# Replacements in a nanobody against a bacterial kinase

The target was a bacterial kinase, or possibly one domain of it.

Target sequence: MLYRFAHKTGSYGVSVIEEDDNQVLVQIEQVIKHPKQGDLHHPNETKNVFFHERKALSQFEKRYTSKSKLRTFNVEELDYIQSLQIAITNLENKLKEENTEHANCSLANLAQLKKDYSIQYKQNFE

Starting nanobody, numbered sequentially along the chain: EVQLVESGGGVVQPGGSLRLSCVASRIISPNAVMAWYRQTPGNQRDWLATIVTPTLFLYADSVKGRFTVSRDNAKNTVYLQMNSLRPEDTALYYCRDYSYDYWGQGTLVTVSS

A model of the two together, with the target as the first chain:
């Protein structure tokens, strides 16, 4: 059973590993939405900010959260790598339509992240 | 806003074939991530197939080898070719545009003797 779990600007399909009265330990199984690039506190800005590369949470990464932050969703029968390919492609397509300086900086970050994911997961993302 | 219209559903015998179509109200980007799902009453939608890029296609294990997703950008249409149909393929079939989370109304496929 997978749940939807938001983390910063990214969204993930997670499984519950452990649960007690106060916390739930979840494991990352899928990427639903790839994180937005740049500074989270200055969205749409490129000047006078660090324009951060923001990787998706890694496959099988574990996080504590509260049960109230977990949502049901329409689960796709995808493994992590397939879901990451979809998520990053969808973000790239949206950015290519925007044609703003922020979108272009974001696309440059995603191009670098594809190289990083290719190394990490031993599969071509480029 | 993009509206998606599925068609091509109907009644077919087991072992038969159908081709579903999904037409958008305006031109979809040729690189748009497009997918097919199906749903039976009281259940969540089941993912079937996704066109991720012009050369990357993904399929659920339950339909691999029987279903083929494709697109014709000149006709602004996405297709689902369904072969070797089984009674358990009976469902309402939807297409989806990941870019804006648009869904169609669905087209009904009934596989029965």
């Amino acid at each position: 059973m997978l749940y939807r779990f938001a983390h910063k600007t990214g969204s993930y399909g997670v499984s519950v590993i452990e649960e007690d009265d106060n916390q739930v330990l979840v494991q990352i199984e899928q990427v639903i939405k790839h994180p937005k690039q740049g500074d989270l506190h200055h969205p749409n800005e490129t000047k006078n900010v660090f324009f951060h590369e923001r990787k998706a949470l890694s496959q099988f990464e574990k996080r504590y959260t509260s049960k109230s932050k977990l949502r049901t969703f329409n689960v796709e029968e995808l493994d992590y790598i397939q879901s990451l390919q979809i998520a990053i492609t969808n973000l790239e397509n949206k950015l290519k339509e925007e044609n703003t300086e922020h979108a272009n900086c974001s696309l440059a970050n995603l191009a670098q992240l594809k190289k990083d994911y290719s190394i990490q997961y031993k599969q071509n993302f480029e | 806003e993009v509206q998606l219209v599925e068609s091509g559903g109907g009644v077919v015998q087991p072992g038969g074939s159908l081709r579903l179509s999904c037409v958008a109200s305006r031109i979809i980007s040729p690189n748009a991530v497009m997918a097919w799902y199906r749903q039976t009453p009281g259940n969540q939608r089941d993912w079937l197939a996704t066109i991720v890029t012009p050369t990357l296609f993904l399929y659920a294990d339950s339909v691999k080898g029987r279903f083929t997703v494709s697109r014709d950008n000149a006709k602004n249409t996405v297709y689902l070719q369904m072969n070797s149909l089984r009674p358990e393929d009976t469902a309402l079939y939807y297409c989806r545009d990941y870019s804006y989370d648009y869904w169609g109304q669905g087209t009904l496929v009934t596989v029965s003797s």

All structures and outcomes here were computed, and none was measured in an experiment.

## Trial 1: T53V

T53V replaced Thr53 in the binder's CDR2, which only grazed the target's Thr89. Taken alone, it gave a variant predicted to bind less tightly than the starting design, which remained the incumbent. No reliable pose emerged. Valine is shaped like threonine but lacks the hydroxyl, so that group may have helped organize the loop.

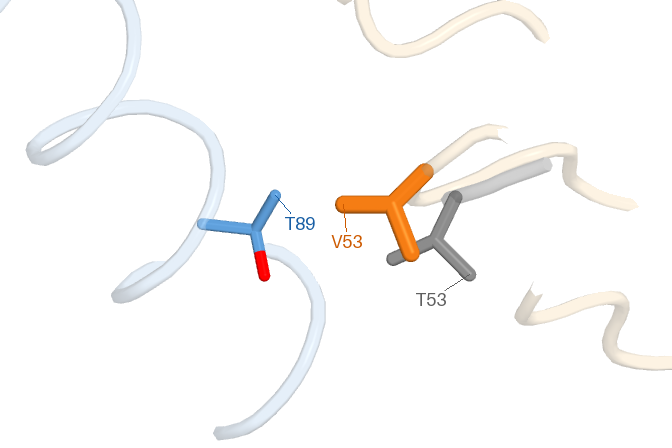
T53V beside the target's Thr89, with the old side chain in gray, the new one in orange and target residues in blue. Each close-up shows one of several predicted models, with close polar atoms joined by dashes; some don't hold up in repeat predictions, and the text doesn't count them.

## Trial 2: V33I

Val33 in CDR1 lay against Thr89 and Asn90 on the target's helix. What V33I did, basically, was boost predicted binding by a large margin, and the variant became the incumbent. Ile33 kept the same partners, while the binder's Thr50 lost its packing against the target's Ile86. Isoleucine retains valine's branching and adds a carbon, which probably filled the space against the helix better.

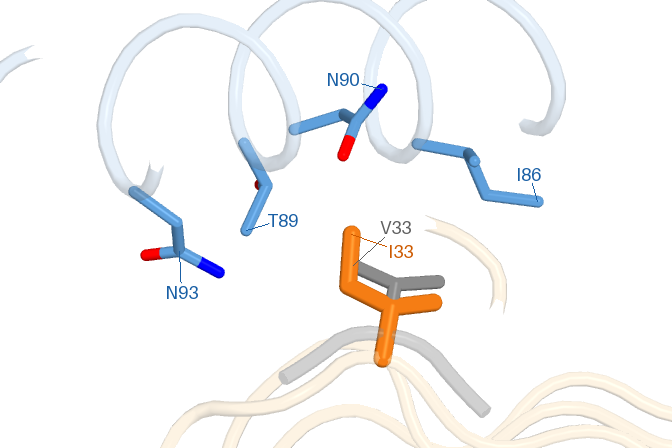
V33I with the target's Ile86, Thr89, Asn90 and Asn93.

## Trial 3: L56Q+L58F+R96K+Y98F

In CDR2, Leu56 rested on the target's Gln85, and Leu58 on its Gln82 and Ile86. In CDR3, Arg96 formed a salt bridge with the target's Glu76, while Tyr98 hydrogen-bonded to that glutamate and touched Ile86. The predicted effect of the set was strongly unfavorable, and the incumbent stayed.

The variant could not be placed with confidence. Shortening the arginine to lysine and removing the tyrosine's hydroxyl may have loosened the hold on Glu76, but the CDR2 replacements could also have been responsible.

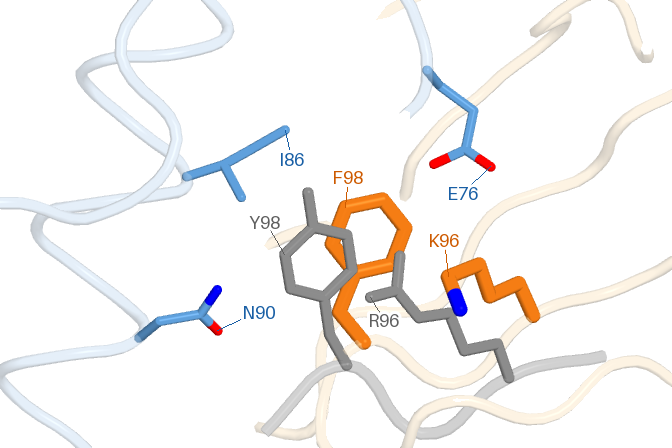
Y98F and R96K near the target's Glu76, Ile86 and Asn90.

## Trial 4: Y98W

Y98W altered only the CDR3 tyrosine that reached the target's Glu76 and Ile86. With it in place, the modelled target was engaged better than by the incumbent, and the replacement was carried forward. Trp98 gave up the hydrogen bond but packed against Glu76, Leu78 and Ile86. The broader ring likely covered enough nonpolar surface to repay that loss.

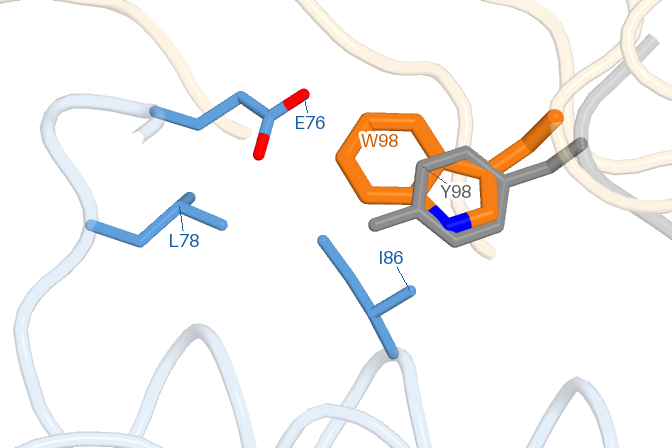
Y98W among the target's Glu76, Leu78 and Ile86.

## Trial 5: N31W+T53A+L56M+S99T

Asn31 in CDR1 had a backbone hydrogen bond to the target's Asn93, and Ser99 in CDR3 was by now hydrogen-bonded to its Asn90. The binder's Thr53 skimmed Thr89, and its Leu56 lay on Gln85. Together, the replacements left the nanobody a much weaker predicted binder, so none was kept.

Trp31 and Thr99 preserved both hydrogen bonds. Thr99 added packing against the target's Asn90 and Lys94, and Met56 reached its Phe125 as well as Gln85. Ala53 had no steady contact, and framework Trp47 lost its packing on the target's Glu76. These contacts did not explain so large a drop.

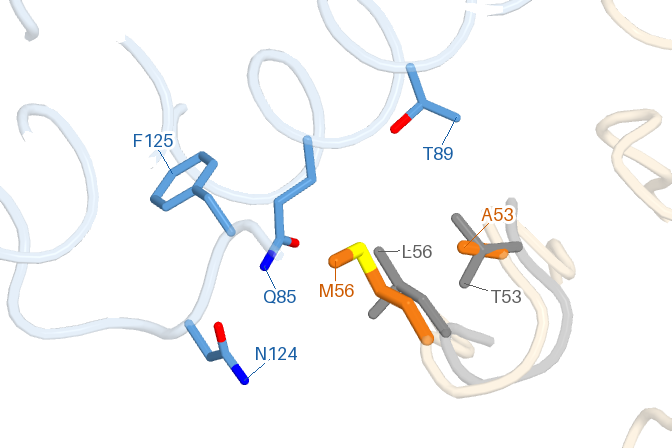
L56M and T53A with the target's Gln85, Thr89, Asn124 and Phe125.

## Trial 6: S99L

S99L put a nonpolar side chain where the binder's serine had hydrogen-bonded to the target's Asn90. Taken alone, it was expected to bind far less tightly than the incumbent and was set aside. The model found no dependable pose. With the neighboring binder residues as they stood, leucine perhaps could not settle anywhere that made up for the missing hydroxyl.

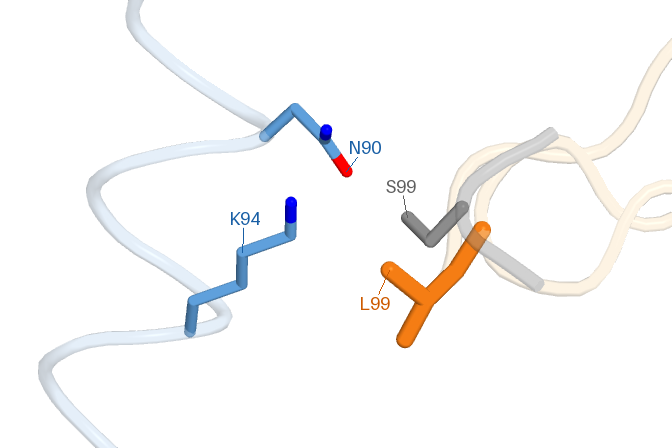
S99L next to the target's Asn90 and Lys94.

## Trial 7: L58M

Leu58 in CDR2 covered the target's Gln82 and Ile86. What L58M did, basically, was leave predicted binding about as it was, so the incumbent kept its leucine. Met58 held both contacts and also reached the target's Gln85. A flexible nonpolar chain of similar size apparently did the same job, with no clear return on the extra reach.

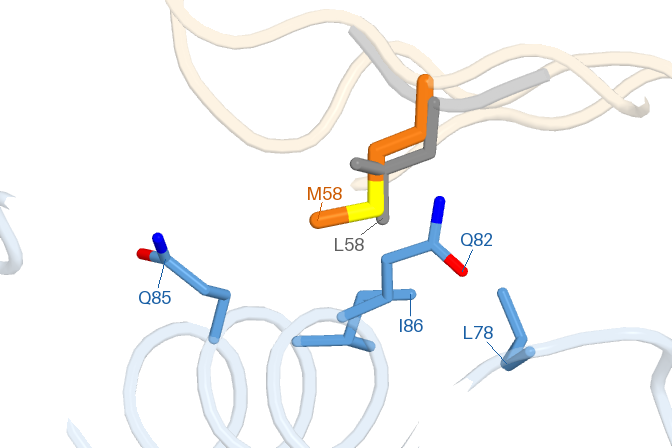
L58M with the target's Leu78, Gln82, Gln85 and Ile86.

## Trial 8: S99E

S99E introduced a negative charge at the CDR3 serine bonded to the target's Asn90. Its computed effect on binding was strongly unfavorable, and it was dropped. No trustworthy complex was obtained. Although the target's Lys94 offered a possible partner, its Glu97 was also nearby, so repulsion or the cost of burying a carboxylate may have dominated.

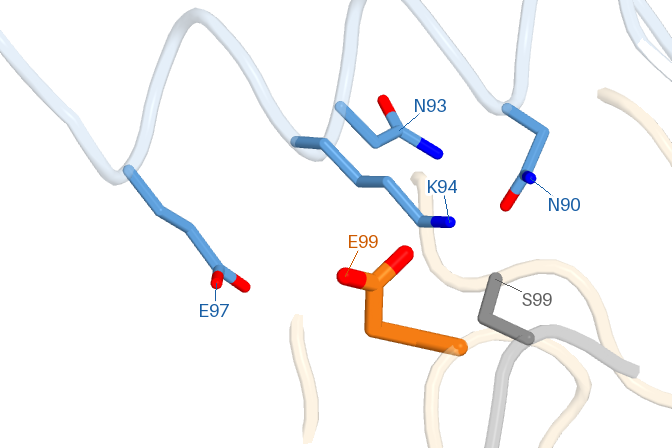
S99E near the target's Asn90, Asn93, Lys94 and Glu97.

## Trial 9: N31K+T53L+S99P+Y100F

The binder's Asn31, Ser99 and Tyr100 hydrogen-bonded to the target's Asn93, Asn90 and Glu97, respectively, and its Thr53 brushed Thr89. With these replacements in place, the target was predicted to be engaged far worse than by the incumbent, which stood.

The pose was uncertain. Phe100 lacked the hydroxyl for bonding to Glu97, proline could have distorted CDR3, and Lys31 put a positive charge near the target's Lys96. Any of these might have contributed.

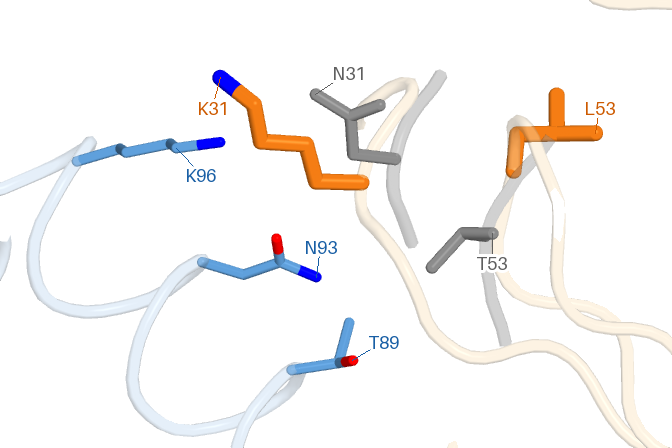
N31K and T53L, laid onto the earlier design's pose, with the target's Thr89, Asn93 and Lys96.

## Trial 10: S99F

S99F swapped the binder's small hydrogen-bonding partner of Asn90 for an aromatic ring. It left the nanobody a much weaker binder in the prediction and was not retained. Phe99 packed against the target's Asn90 and Lys94, but the hydrogen bond was gone. In this setting, the rigid ring seemed a poor trade for it.

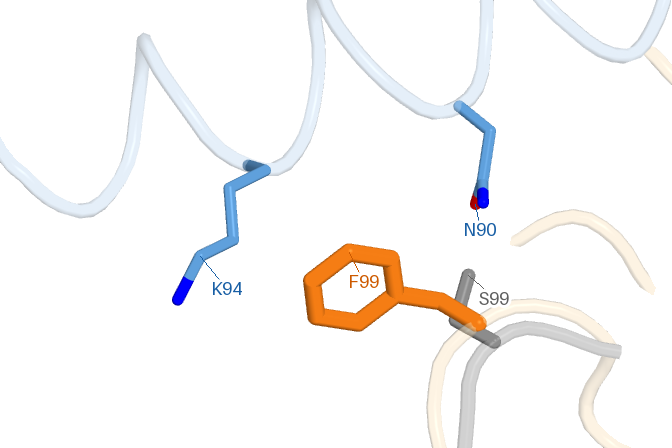
S99F beside the target's Asn90 and Lys94.

## Trial 11: N31Q+L58F+R96Y+W98I

The binder's Asn31 bonded through its backbone to the target's Asn93, and its Leu58 touched Gln82 and Ile86. Its Arg96 paired with Glu76, while Trp98 spanned Glu76, Leu78 and Ile86. Taken together, the replacements were expected to bind far less tightly than the incumbent, and all were discarded.

Gln31 added packing on the target's Asn93, Phe58 reached its Gln85, and Ser99 gained a backbone hydrogen bond to its Lys94. However, Tyr96 made no lasting contact, Ile98 retained only Ile86, and framework Tyr37 stopped packing against Glu76. The losses around that target glutamate were a plausible cause, though no replacement was isolated.

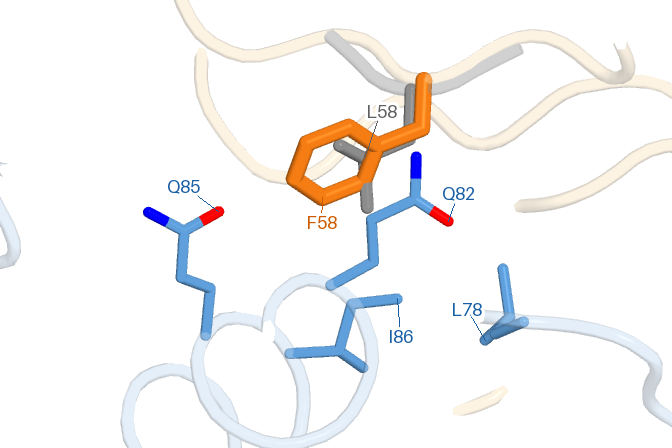
L58F with the target's Leu78, Gln82, Gln85 and Ile86.

## Trial 12: I33S+T53L+L58N+W98R

Three of these binder residues supplied packing: Ile33 on the target's Thr89 and Asn90, Leu58 on its Gln82 and Ile86, and Trp98 on its Glu76, Leu78 and Ile86. Thr53 was only in glancing contact with Thr89. What the set did, basically, was sharply reduce predicted binding, leaving the incumbent unchanged.

No convincing pose was found. Making three packing residues polar or charged probably stripped away much of the hydrophobic contact.

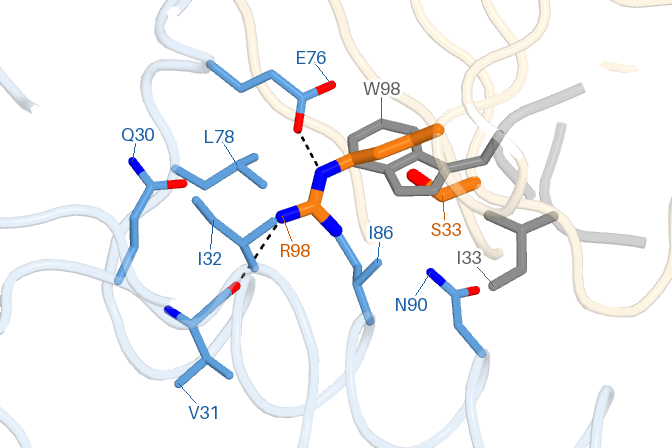
W98R and I33S with target residues including Glu76, Leu78, Ile86 and Asn90.

## Trial 13: A32Q+I33P+F57L+S99F

Ala32 in CDR1 and Phe57 in CDR2 had no steady target contacts. The binder's Ile33 lay against the target's Thr89 and Asn90, and its Ser99 bonded to Asn90. The modelled effect on binding was strongly unfavorable, so the set was rejected.

The binder's placement was unresolved. S99F had already done badly alone, and proline may also have disturbed CDR1 while removing the isoleucine's packing.

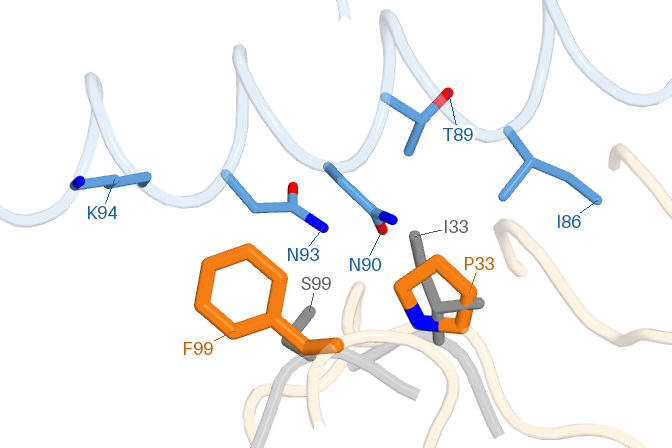
I33P and S99F with the target's Ile86, Thr89, Asn90, Asn93 and Lys94.

## Trial 14: I33A

I33A trimmed the CDR1 side chain resting on the target's Thr89 and Asn90 to a methyl group. With it in place, predicted engagement was far worse, and Ile33 stayed. The variant yielded no credible pose. Together with the gain from V33I, this suggested that the position needed enough nonpolar bulk to fill the space against the helix.

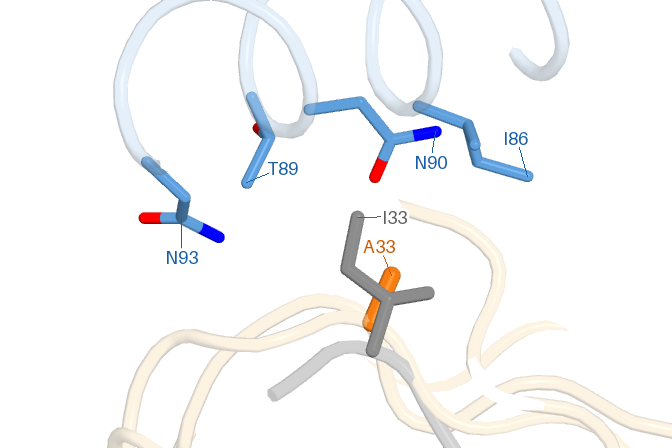
I33A facing the target's Ile86, Thr89, Asn90 and Asn93.

## Trial 15: Y59K

Tyr59 in CDR2 made only marginal contact with the target's Gln82. Y59K left the nanobody a weaker predicted binder and was not adopted. Lys59 was just as peripheral, but framework Trp47 lost its packing on the target's Glu76. The effect may have been indirect, with the tyrosine supporting the binder's own surface.

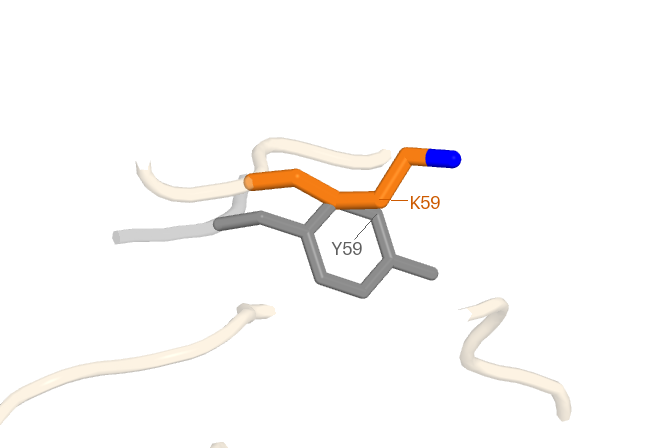
Y59K, with no target residue close enough to be drawn.

## Trial 16: N31W+T50I+W98Y+S99L

The binder's Asn31 and Ser99 hydrogen-bonded to the target's Asn93 and Asn90, respectively. Thr50 in CDR2 just brushed Ile86, and Trp98 lay across Glu76, Leu78 and Ile86. Taken together, these replacements were predicted to bind more tightly than the incumbent, and all four were carried forward.

Trp31 kept the backbone bond and added packing against the target's Asn93 and Lys96. Leu99 gave up the bond to Asn90 and lay against Asn93, Lys94 and Glu97. Ile50 still scarcely met Ile86, and the restored Tyr98 packed only on that residue. Framework Trp47 exchanged its packing on Glu76 for a hydrogen bond to the backbone of the target's Glu77.

S99L had done badly alone, N31W had been part of a losing set, and W98Y undid an earlier gain. The combination may have let Trp31 and Leu99 cover the carbon-rich stems of the target's polar side chains, but no single replacement could be credited.

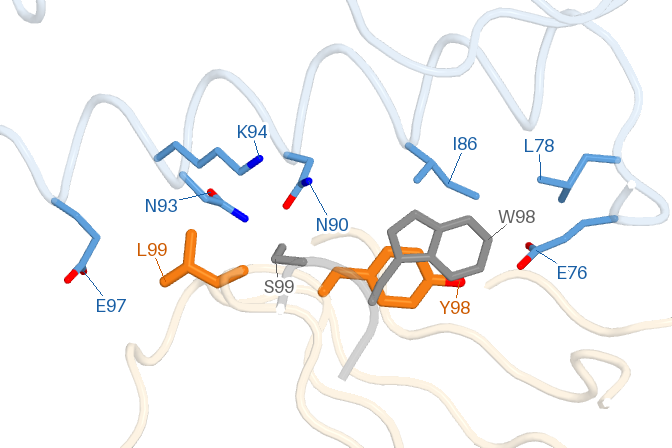
W98Y and S99L with the target's Glu76, Leu78, Ile86, Asn90, Asn93, Lys94 and Glu97.

## Trial 17: I50M+V52P+L56F+L58A

All four residues belonged to CDR2. Ile50 grazed the target's Ile86, Val52 sat on its Ile86 and Thr89, Leu56 on its Gln85, and Leu58 on its Gln82 and Ile86. What the set did, basically, was cut predicted binding steeply, and the incumbent held.

The model could not settle on a pose. Proline may have bent the loop while alanine uncovered the target's Ile86, though their effects could not be separated from the others.

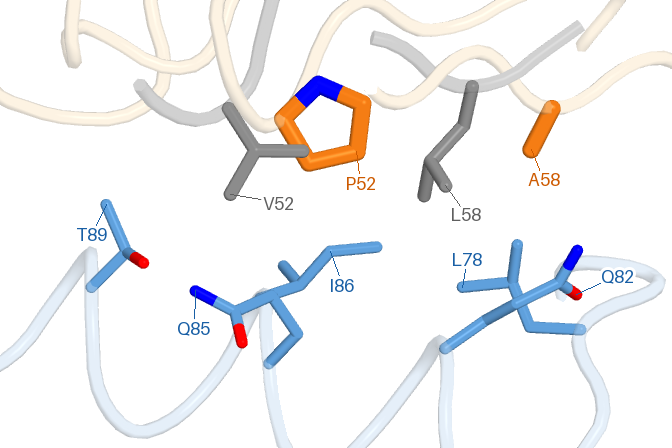
V52P and L58A with the target's Leu78, Gln82, Gln85, Ile86 and Thr89.

## The resulting design

The best design overall came from trial 16 and differed from the start by N31W+V33I+T50I+S99L, position 98 having returned to tyrosine. Its interface was modelled with confidence, and its predicted binding was far better than the starting nanobody's.

Final sequence: EVQLVESGGGVVQPGGSLRLSCVASRIISPWAIMAWYRQTPGNQRDWLAIIVTPTLFLYADSVKGRFTVSRDNAKNTVYLQMNSLRPEDTALYYCRDYLYDYWGQGTLVTVSS

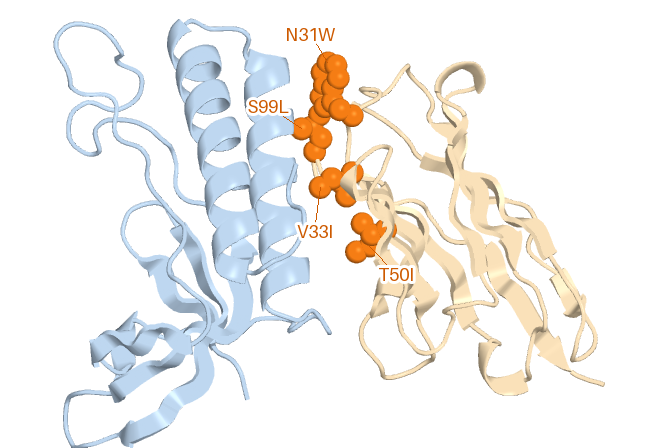
The whole final complex, with the target in pale blue, the binder in pale orange and the side chains that differ from the start as orange spheres.

## What this target wanted from a binder

The predictions favored nonpolar cover for the target's helix around Ile86 and Thr89, supplied by the binder's Ile33, Val52, Leu56, Leu58 and Tyr98. Position 33 gave the clearest evidence, with isoleucine well ahead of both valine and alanine. Position 58 accepted leucine or methionine, and the best designs had tyrosine or tryptophan at 98.

Polar partners flanked this patch. The binder's Arg96 and Tyr37 held the target's Glu76, and its Gln44 and Trp47 bonded to the backbone of Val75 and Glu77. At the other end, the binder's Ser29 and Tyr100 bonded to Glu97. The predictions were consistent with keeping these, although none was tested alone.

Position 99 depended on context. The predictions favored serine over each lone replacement, and leucine succeeded only alongside Trp31, Ile50 and Tyr98. They argued against shrinking Ile33 or replacing the peripheral Thr53 with valine or Tyr59 with lysine. Less directly, they also disfavored sets that put prolines in the binding loops or made the packing residues polar.